The target is a polyketide cyclase from Actinomycetes.

Target sequence: MARLPDEVVAAIGRITIAAGDLELILAWIGADQAGGNAFEVLARPGEPVRAARGSVEFATPEYRQAYLPVVEIAAKLLAKRHAVVSAMWVSEAPDESERRWELLDDKTHVRQLVDPRALDELSRQLLEARNRLVAIVTAQLNNDPVPAP

Starting binder sequence: MKFIEKLKKVLKSKEGREFIEKVKDMNLTPSELIEFVKKIFEENPYNDLVKMLAYAILFFYIFKR

Structure prediction before any mutation:
Amino acid sequence: MARLPDEVVAAIGRITIAAGDLELILAWIGADQAGGNAFEVLARPGEPVRAARGSVEFATPEYRQAYLPVVEIAAKLLAKRHAVVSAMWVSEAPDESERRWELLDDKTHVRQLVDPRALDELSRQLLEARNRLVAIVTAQLNNDPVPAP
Amino acid sequence: MKFIEKLKKVLKSKEGREFIEKVKDMNLTPSELIEFVKKIFEENPYNDLVKMLAYAILFFYIFKR
Repeated sequence: MARLPDEVVAAIGRITIAAGDLELILAWIGADQAGGNAFEVLARPGEPVRAARGSVEFATPEYRQAYLPVVEIAAKLLAKRHAVVSAMWVSEAPDESERRWELLDDKTHVRQLVDPRALDELSRQLLEARNRLVAIVTAQLNNDPVPAP
Repeated sequence: MKFIEKLKKVLKSKEGREFIEKVKDMNLTPSELIEFVKKIFEENPYNDLVKMLAYAILFFYIFKR
């Protein structure tokens, strides 16, 4: 079996790390609605997003309006992370010099060509969503206006 | 998000600030800090003050770094 290129493996690692960081801040935000332990929330697939959605509904309108778009962006980005880490990685080239790597989605069977730059863009977006959530929480803790989008 | 108001109250208290400074002085690695917080949650399932301290530790030493 052919191996994934080292730069693709590294990009997947960065996605995994960035997604974990994003899931942790979502779990932190959502823990009050999920029984008070962020690590119990983090242990369940999909639960950080679901719990965060529930928790932000109880924020004041100004903070709720800041949180909701970012939580929905995070949900979409985490779905993309899932597709990357759960898909079958397939190659149609007859030898390694011409090999192109594709994701085969295990539910839709759609094939997508993999570009390490697109993978690194996903990790950047995951980190950005995490940083925006941290900024909103910081503003809320300080009674400051919500950060600009 | 009623826990935010509890957290603000803990962070303004003398006891809360002293605890957070003590944790800072322990110079824990991020993984040691996560294990410390997990232990707090496991050992204090019904103590809101201690849980709010754990939330503060996660926020200021894991997320804000």

All structures and effects on binding here are computed, so they are plausible estimates rather than measurements.

What happens when the starting binder takes L to E at position 7, I to D at position 62 and F to W at position 63?

Prediction: Binding is expected to be much weaker, and the candidate has no reliable placement. Binder L7 in helix 1 lay against target W28 and L141, and binder F63 in helix 4 against target L24, I25 and W28, while position 62 made little contact. New charges or a larger ring may suit this nonpolar surface poorly. The starting design remains the running best.

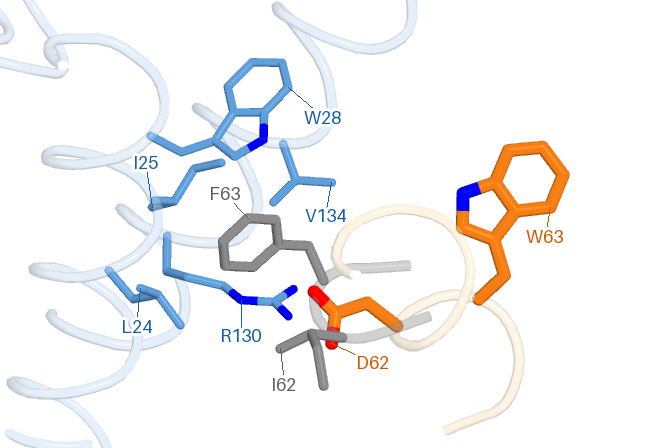
F to W at position 63 and I to D at position 62, overlaid on the earlier pose near target L24, W28 and R130, with old side chains gray, new ones orange and target residues blue. The close-ups each come from a single predicted structure, whose polar contacts are dashed; the discussion ignores those that don't recur across predictions.

How does the running best respond to K to Q at position 38, Y to K at position 55 and F to H at position 59?

Prediction: The calculation disfavors this candidate. Binder Q38 still meets target F39, but binder K55 loses the tyrosine's contacts with target A31 and G36. Binder F59 spanned target I25, W28, V134, V137, T138 and L141, whereas histidine reaches only W28 and L141. The more polar side chains probably cover this patch less well.

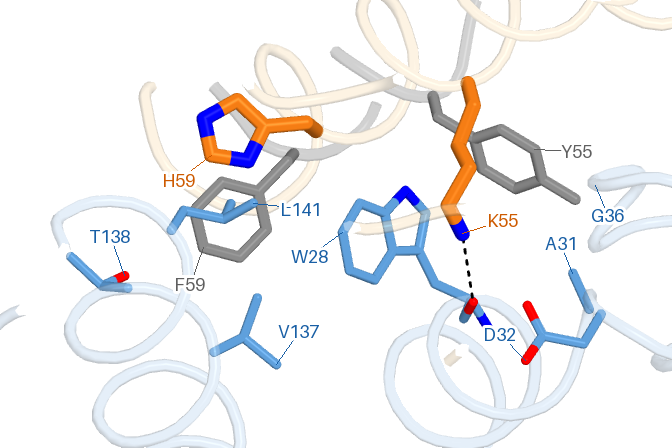
Y to K at position 55 and F to H at position 59, near target W28, G36 and L141.

Do K to L at position 8, V to M at position 37 and K to L at position 64 help or hurt?

Prediction: They are expected to hurt greatly, leaving the binding geometry uncertain. Binder K8 hydrogen-bonded to target N143 and the Q140 backbone, which a leucine side chain cannot do. That may contribute, though the contacts of binder V37 with target F39 and binder K64 with target V134 are also at stake.

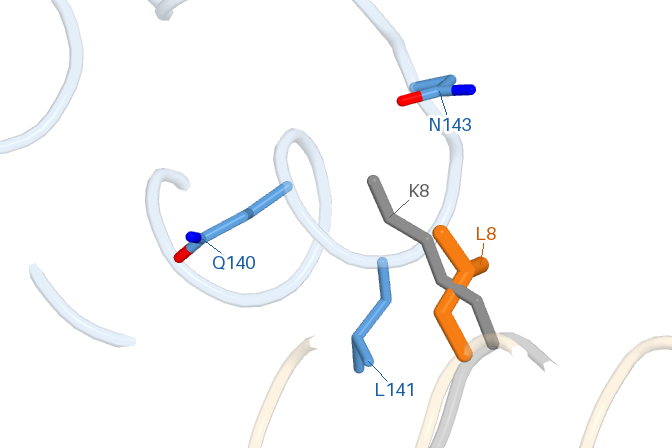
K to L at position 8, beside target Q140, L141 and N143.

What follows from Y to P at position 55, F to D at position 60 and I to R at position 62, all in binder helix 4?

Prediction: Modelled binding is far weaker, with no dependable complex. Binder Y55 rested on target W28 and A31, while the other two positions only grazed the target. Proline removes that ring and tends to break helices, so the binder's fold may suffer along with its interface.

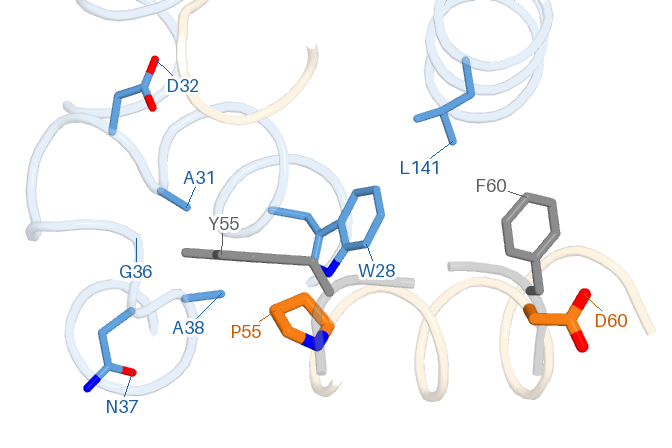
Y to P at position 55 and F to D at position 60, near target W28, A31 and L141.

How does a candidate with K to N at position 2, F to H at position 3 and F to T at position 59 compare?

Prediction: Its predicted binding is weaker. Binder N2 and H3 form hydrogen bonds with target D32, and binder T59 forms one with target W28. However, position 3 stops packing against target W28 and I29, and position 59 keeps only target W28 from its broad patch. The new polar contacts apparently fail to repay the lost nonpolar coverage.

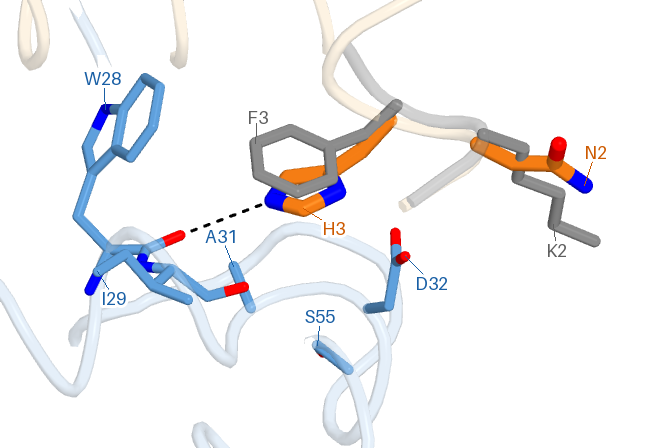
F to H at position 3 and K to N at position 2, near target W28, I29 and D32.

What is the effect of I to S at position 4, F to I at position 41 and K to N at position 64?

Prediction: This set is strongly disfavored by the calculation, which cannot place the binder with confidence. Binder I4 touched target W28, Q140 and L141, binder F41 in helix 3 met target N37 and F39, and binder K64 met target V134. Each replacement is smaller, so packing may thin in several places at once.

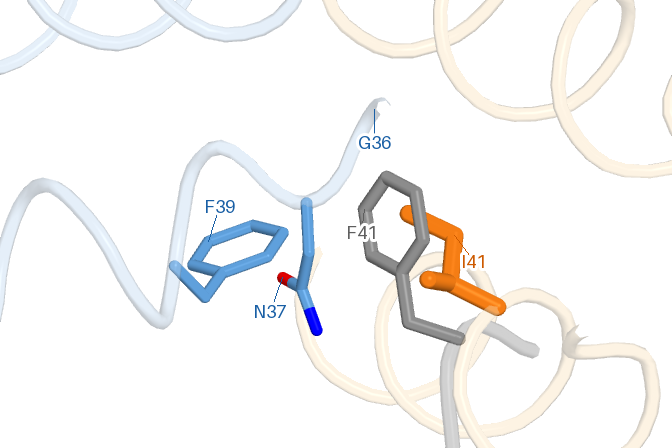
F to I at position 41, beside target G36, N37 and F39.

Is binding stronger or weaker with I to Q at position 4, K to L at position 8 and F to W at position 63?

Prediction: Computed binding is much weaker, and no clear arrangement emerges. Glutamine brings a polar group toward target W28 and L141, leucine cannot keep the lysine's hydrogen bonds, and tryptophan may crowd target I25 and W28. The latter two mutations have appeared before, but never alone, so neither can take the blame.

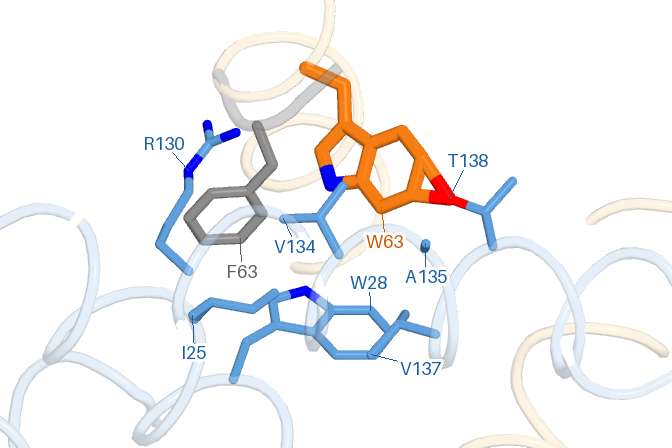
F to W at position 63, among target I25, W28, R130 and V134.

What comes of F to R at position 3, K to I at position 8 and I to D at position 62?

Prediction: These mutations are predicted to weaken binding sharply. Arginine might seem a partner for target D32, but there is no trustworthy structure to show such a pair. Removing the ring that lay on target W28 and I29, along with the lysine that bonded to target Q140 and N143, plausibly loosens helix 1.

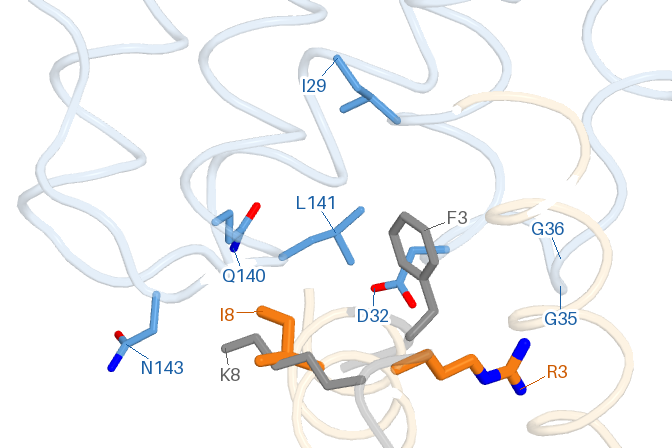
F to R at position 3 and K to I at position 8, near target D32, Q140 and N143.

How do V to F at position 37, K to Q at position 51 and Y to V at position 55 fare?

Prediction: They are expected to hurt badly, and the binder's placement becomes unreliable. Valine lacks the reach and hydroxyl that let binder Y55 cover target W28 and bond to the target G36 backbone. Phenylalanine at position 37 may also crowd target F39, while binder K51 had little contact to lose.

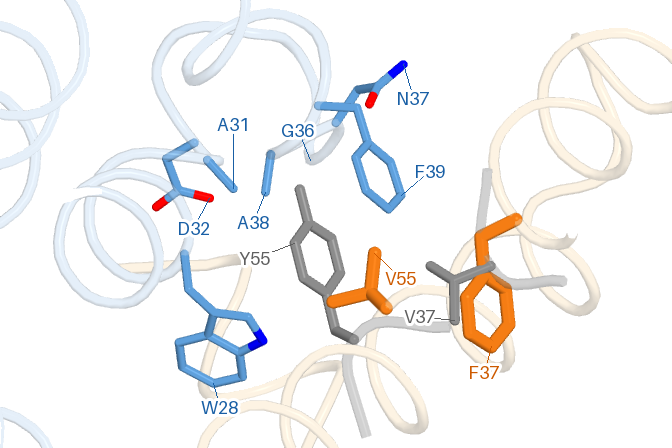
Y to V at position 55 and V to F at position 37, near target W28, G36 and F39.

What if the binder carries K to Y at position 51, F to Y at position 63 and K to R at position 64?

Prediction: The calculation heavily disfavors the candidate and gives no convincing complex. The hydroxyl added at position 63 may be awkward against nonpolar target L24, I25 and W28. Still, two mutations are conservative and position 51 is peripheral, so the old contacts do not explain so large a loss.

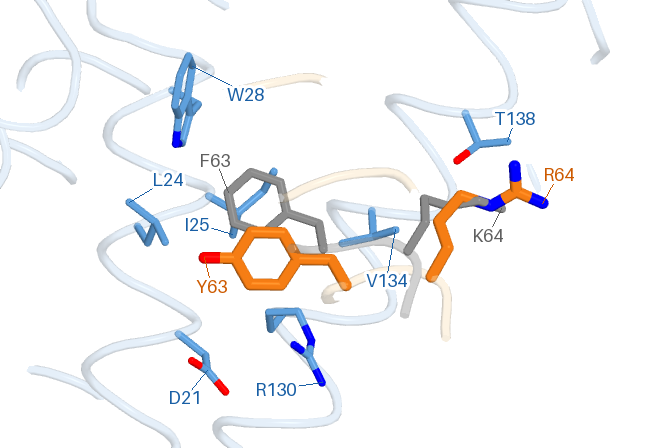
F to Y at position 63 and K to R at position 64, near target L24, I25, R130 and V134.

Where do L to V at position 7, F to I at position 41 and F to E at position 59 lead?

Prediction: Predicted binding is far weaker, with the binder's position unresolved. Glutamate would put a charge among target I25, W28, V134, V137 and L141, where shedding water is probably costly. The smaller residues at positions 7 and 41 may also reach less of the target.

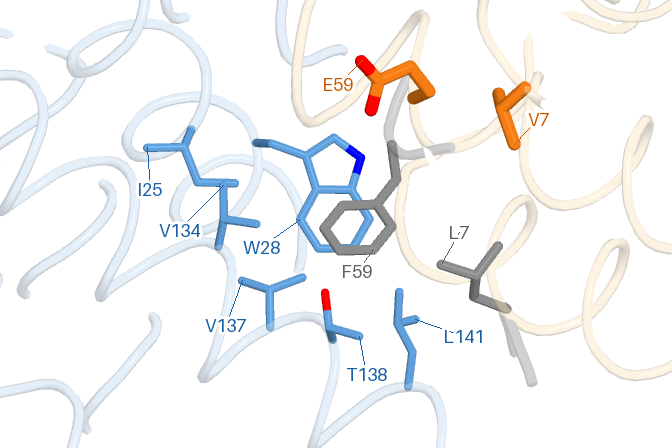
F to E at position 59 and L to V at position 7, near target W28, V137 and L141.

How does the calculation judge F to V at position 3, L to D at position 58 and F to Y at position 59?

Prediction: It strongly disfavors them. Binder V3 touches target D32 and G35 but leaves W28 and I29. Binder D58 keeps target F39 and loses W28, while binder Y59 gains a hydrogen bond to target T138 but loses I25 and V134. Reduced nonpolar packing and a charge beside an aromatic ring are likely costs.

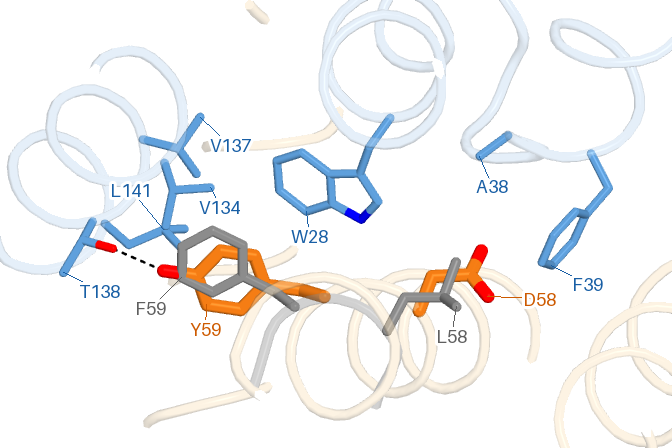
F to Y at position 59 and L to D at position 58, near target W28, F39 and T138.

What happens with F to M at position 3, I to M at position 4 and L to M at position 53?

Prediction: Predicted binding is much stronger, and this candidate replaces the starting design as the running best, with all three mutations carried forward. Binder M3 leaves target W28 and I29 to lie along D32, G35 and G36. Binder M4 keeps target W28, Q140 and L141 and adds V137, and the binder backbone at positions 2 to 4 now hydrogen-bonds to target D32.

Flexible, nonpolar methionines may let the start of helix 1 offer its free backbone NH groups to that carboxylate while keeping the neighboring patch covered. Binder M53 has no lasting target contact, but the mutations' separate contributions are unknown.

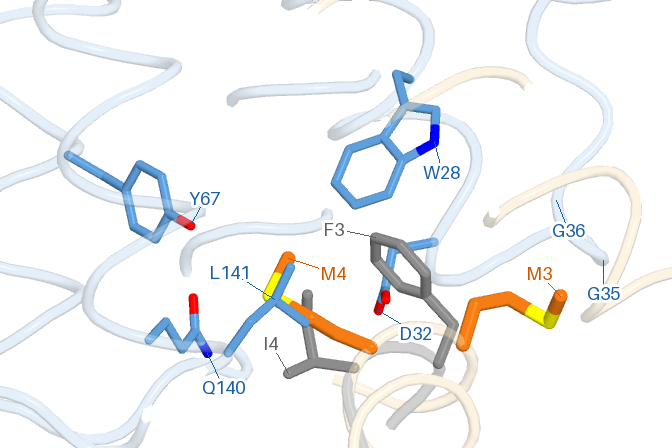
I to M at position 4 and F to M at position 3, near target W28, D32, G35 and L141.

Do M to Q at position 1, M to R at position 4 and Y to V at position 55 help or hurt this running best?

Prediction: They are expected to hurt severely, and no reliable complex results. Binder M1 lay against target D32, S55, F58 and A59, while binder M4 and Y55 both covered target W28. A charge at position 4 and a short side chain at position 55 probably make poor partners for that ring.

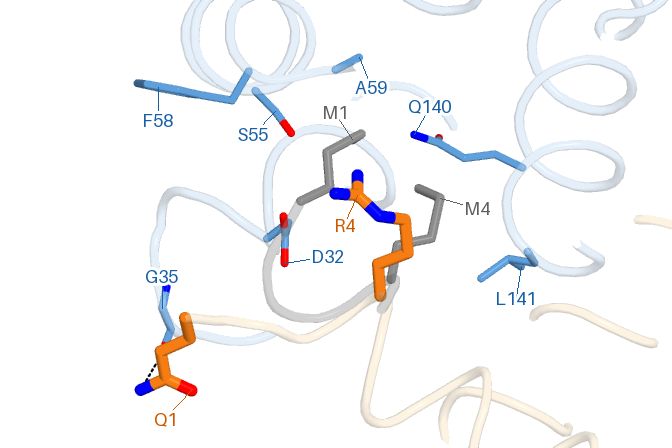
M to R at position 4 and M to Q at position 1, near target D32, F58 and L141.

What results from D to G at position 25, F to L at position 41 and K to Q at position 51?

Prediction: The combination is predicted to weaken binding. Position 41 trades target G36 for F39, and binder M3 loses target G35 and G36, suggesting a poorer fit along that target loop. Binder G25 and Q51 make no persistent target contact, though glycine could destabilize helix 2.

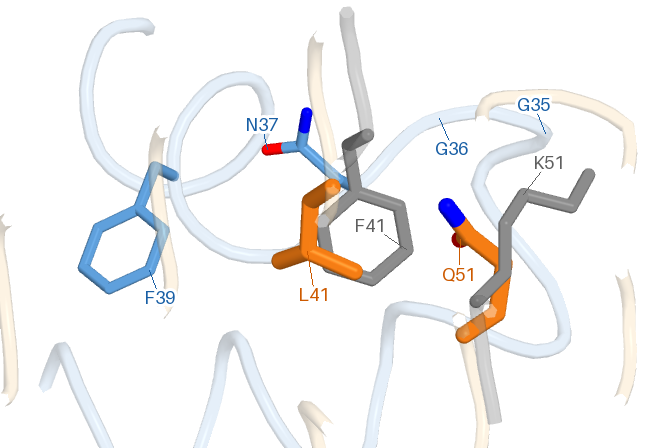
F to L at position 41 and K to Q at position 51, beside target G35, G36, N37 and F39.

How does binding change with K to N at position 2, F to E at position 41 and K to N at position 51?

Prediction: It is computed to be much weaker. Binder N2 keeps the backbone hydrogen bond to target D32, and position 51 gives up only a marginal contact. Binder E41 hardly reaches target G36 and N37, where the ring had rested, and binder L58 loses target W28. Glutamate seems a poor substitute for a flat surface against this loop.

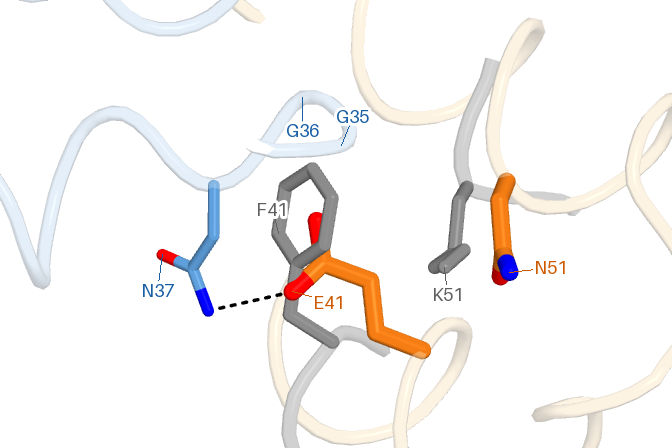
F to E at position 41 and K to N at position 51, beside target G35, G36 and N37.

What do K to H at position 2, Y to L at position 55 and R to K at position 65 do?

Prediction: They are disfavored by the calculation. Binder L55 still rests on target W28 but cannot make the tyrosine's side-chain hydrogen bond to its backbone. At the binder's tail, K65 loses the arginine's salt bridge to target D21. Binder H2 keeps its backbone bond to target D32, while binder M4 loses its own. Any of these losses could contribute.

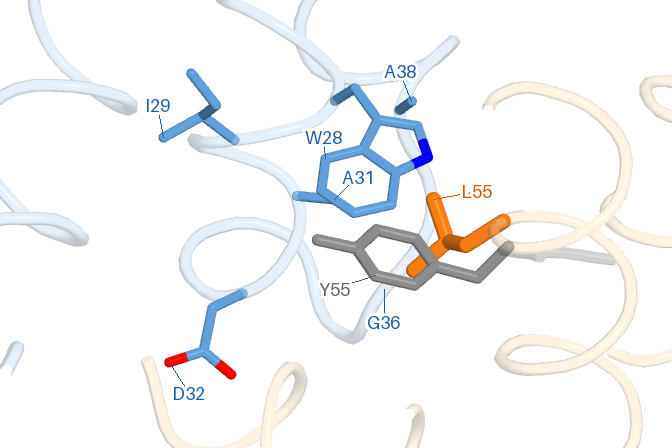
Y to L at position 55, near target W28, A31 and G36.

How does a candidate with S to T at position 13, F to M at position 36 and F to L at position 63 fare?

Prediction: The mutations are predicted to strengthen binding, and all three pass into the running best. In the preceding best, binder F63 packed only against target V134. Leucine instead meets target L24, I25 and W28, and its backbone hydrogen-bonds to target R130, restoring contacts seen in the starting design.

A compact nonpolar side chain may settle here more easily, offsetting losses such as binder L7's contact with target W28. Binder T13 and M36 have no steady contact with the target, but indirect effects cannot be excluded.

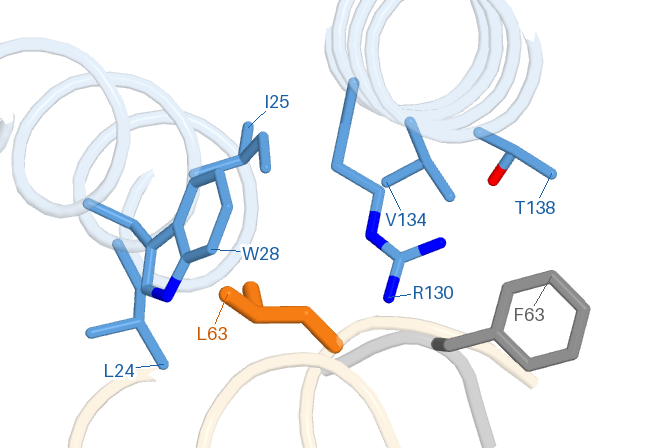
F to L at position 63, among target L24, I25, W28 and R130.

What is the effect of M to Y at position 4, K to F at position 38 and Y to L at position 55?

Prediction: Predicted binding is far weaker, with no credible placement, so the running best is unchanged. A rigid tyrosine may not fit where binder M4 lay among target W28, V137 and L141. Position 55 also loses its hydroxyl, and position 38 brings a bulky ring toward target F39.

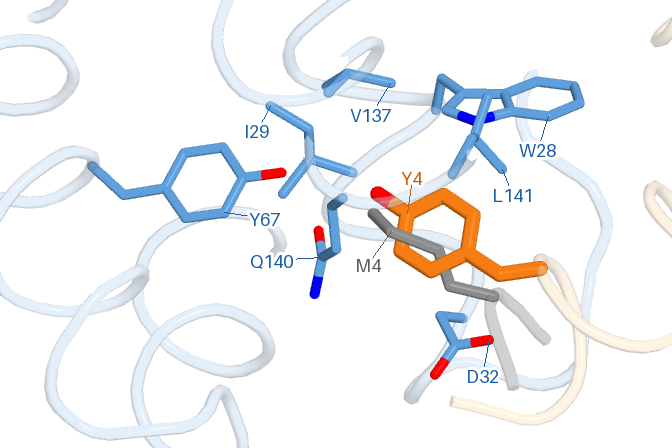
M to Y at position 4, near target W28, D32, V137 and L141.

The best design overall carries M3, M4, T13, M36, M53 and L63. Its predicted binding is much stronger than the starting binder's, and its interface is modelled with confidence.

Final binder sequence: MKMMEKLKKVLKTKEGREFIEKVKDMNLTPSELIEMVKKIFEENPYNDLVKMMAYAILFFYILKR

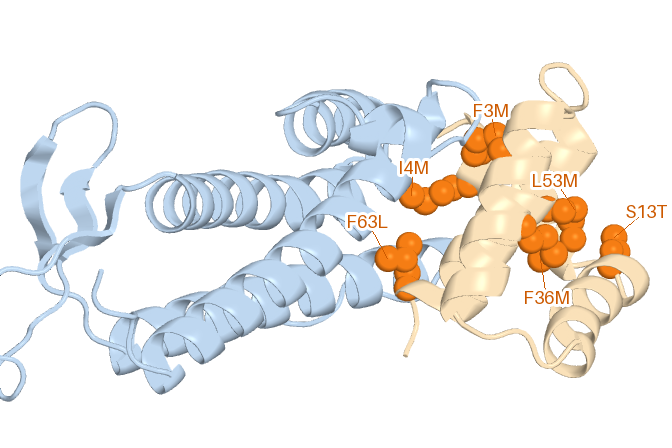
The whole final complex, with the target pale blue, the binder pale orange and side chains that differ from the start as orange spheres.

The predictions favor a binder that surrounds target W28 and the neighboring L24, I25, V134, V137 and L141 with nonpolar side chains. In the binder, that means flexible methionine at position 4, leucine at 7, 58 and 63, phenylalanine at 59, and tyrosine at 55, which supplies both a ring and a hydrogen bond. Around this core, they favor binder M3 and F41 against the target's G35 to N37 loop, and binder I34, V37 and K38 against target F39. The favored polar contacts join the backbone at the start of helix 1 to target D32, and binder K8 to target N143.

Because mutations always come in groups here, preferences at single positions remain inferences. With that limit, the predictions favor avoiding charged or polar replacements for the nonpolar contacts, larger rings at position 63, and the loss of binder K8, F41, Y55 or F59. They favor added hydrogen bonds when the nonpolar core stays covered.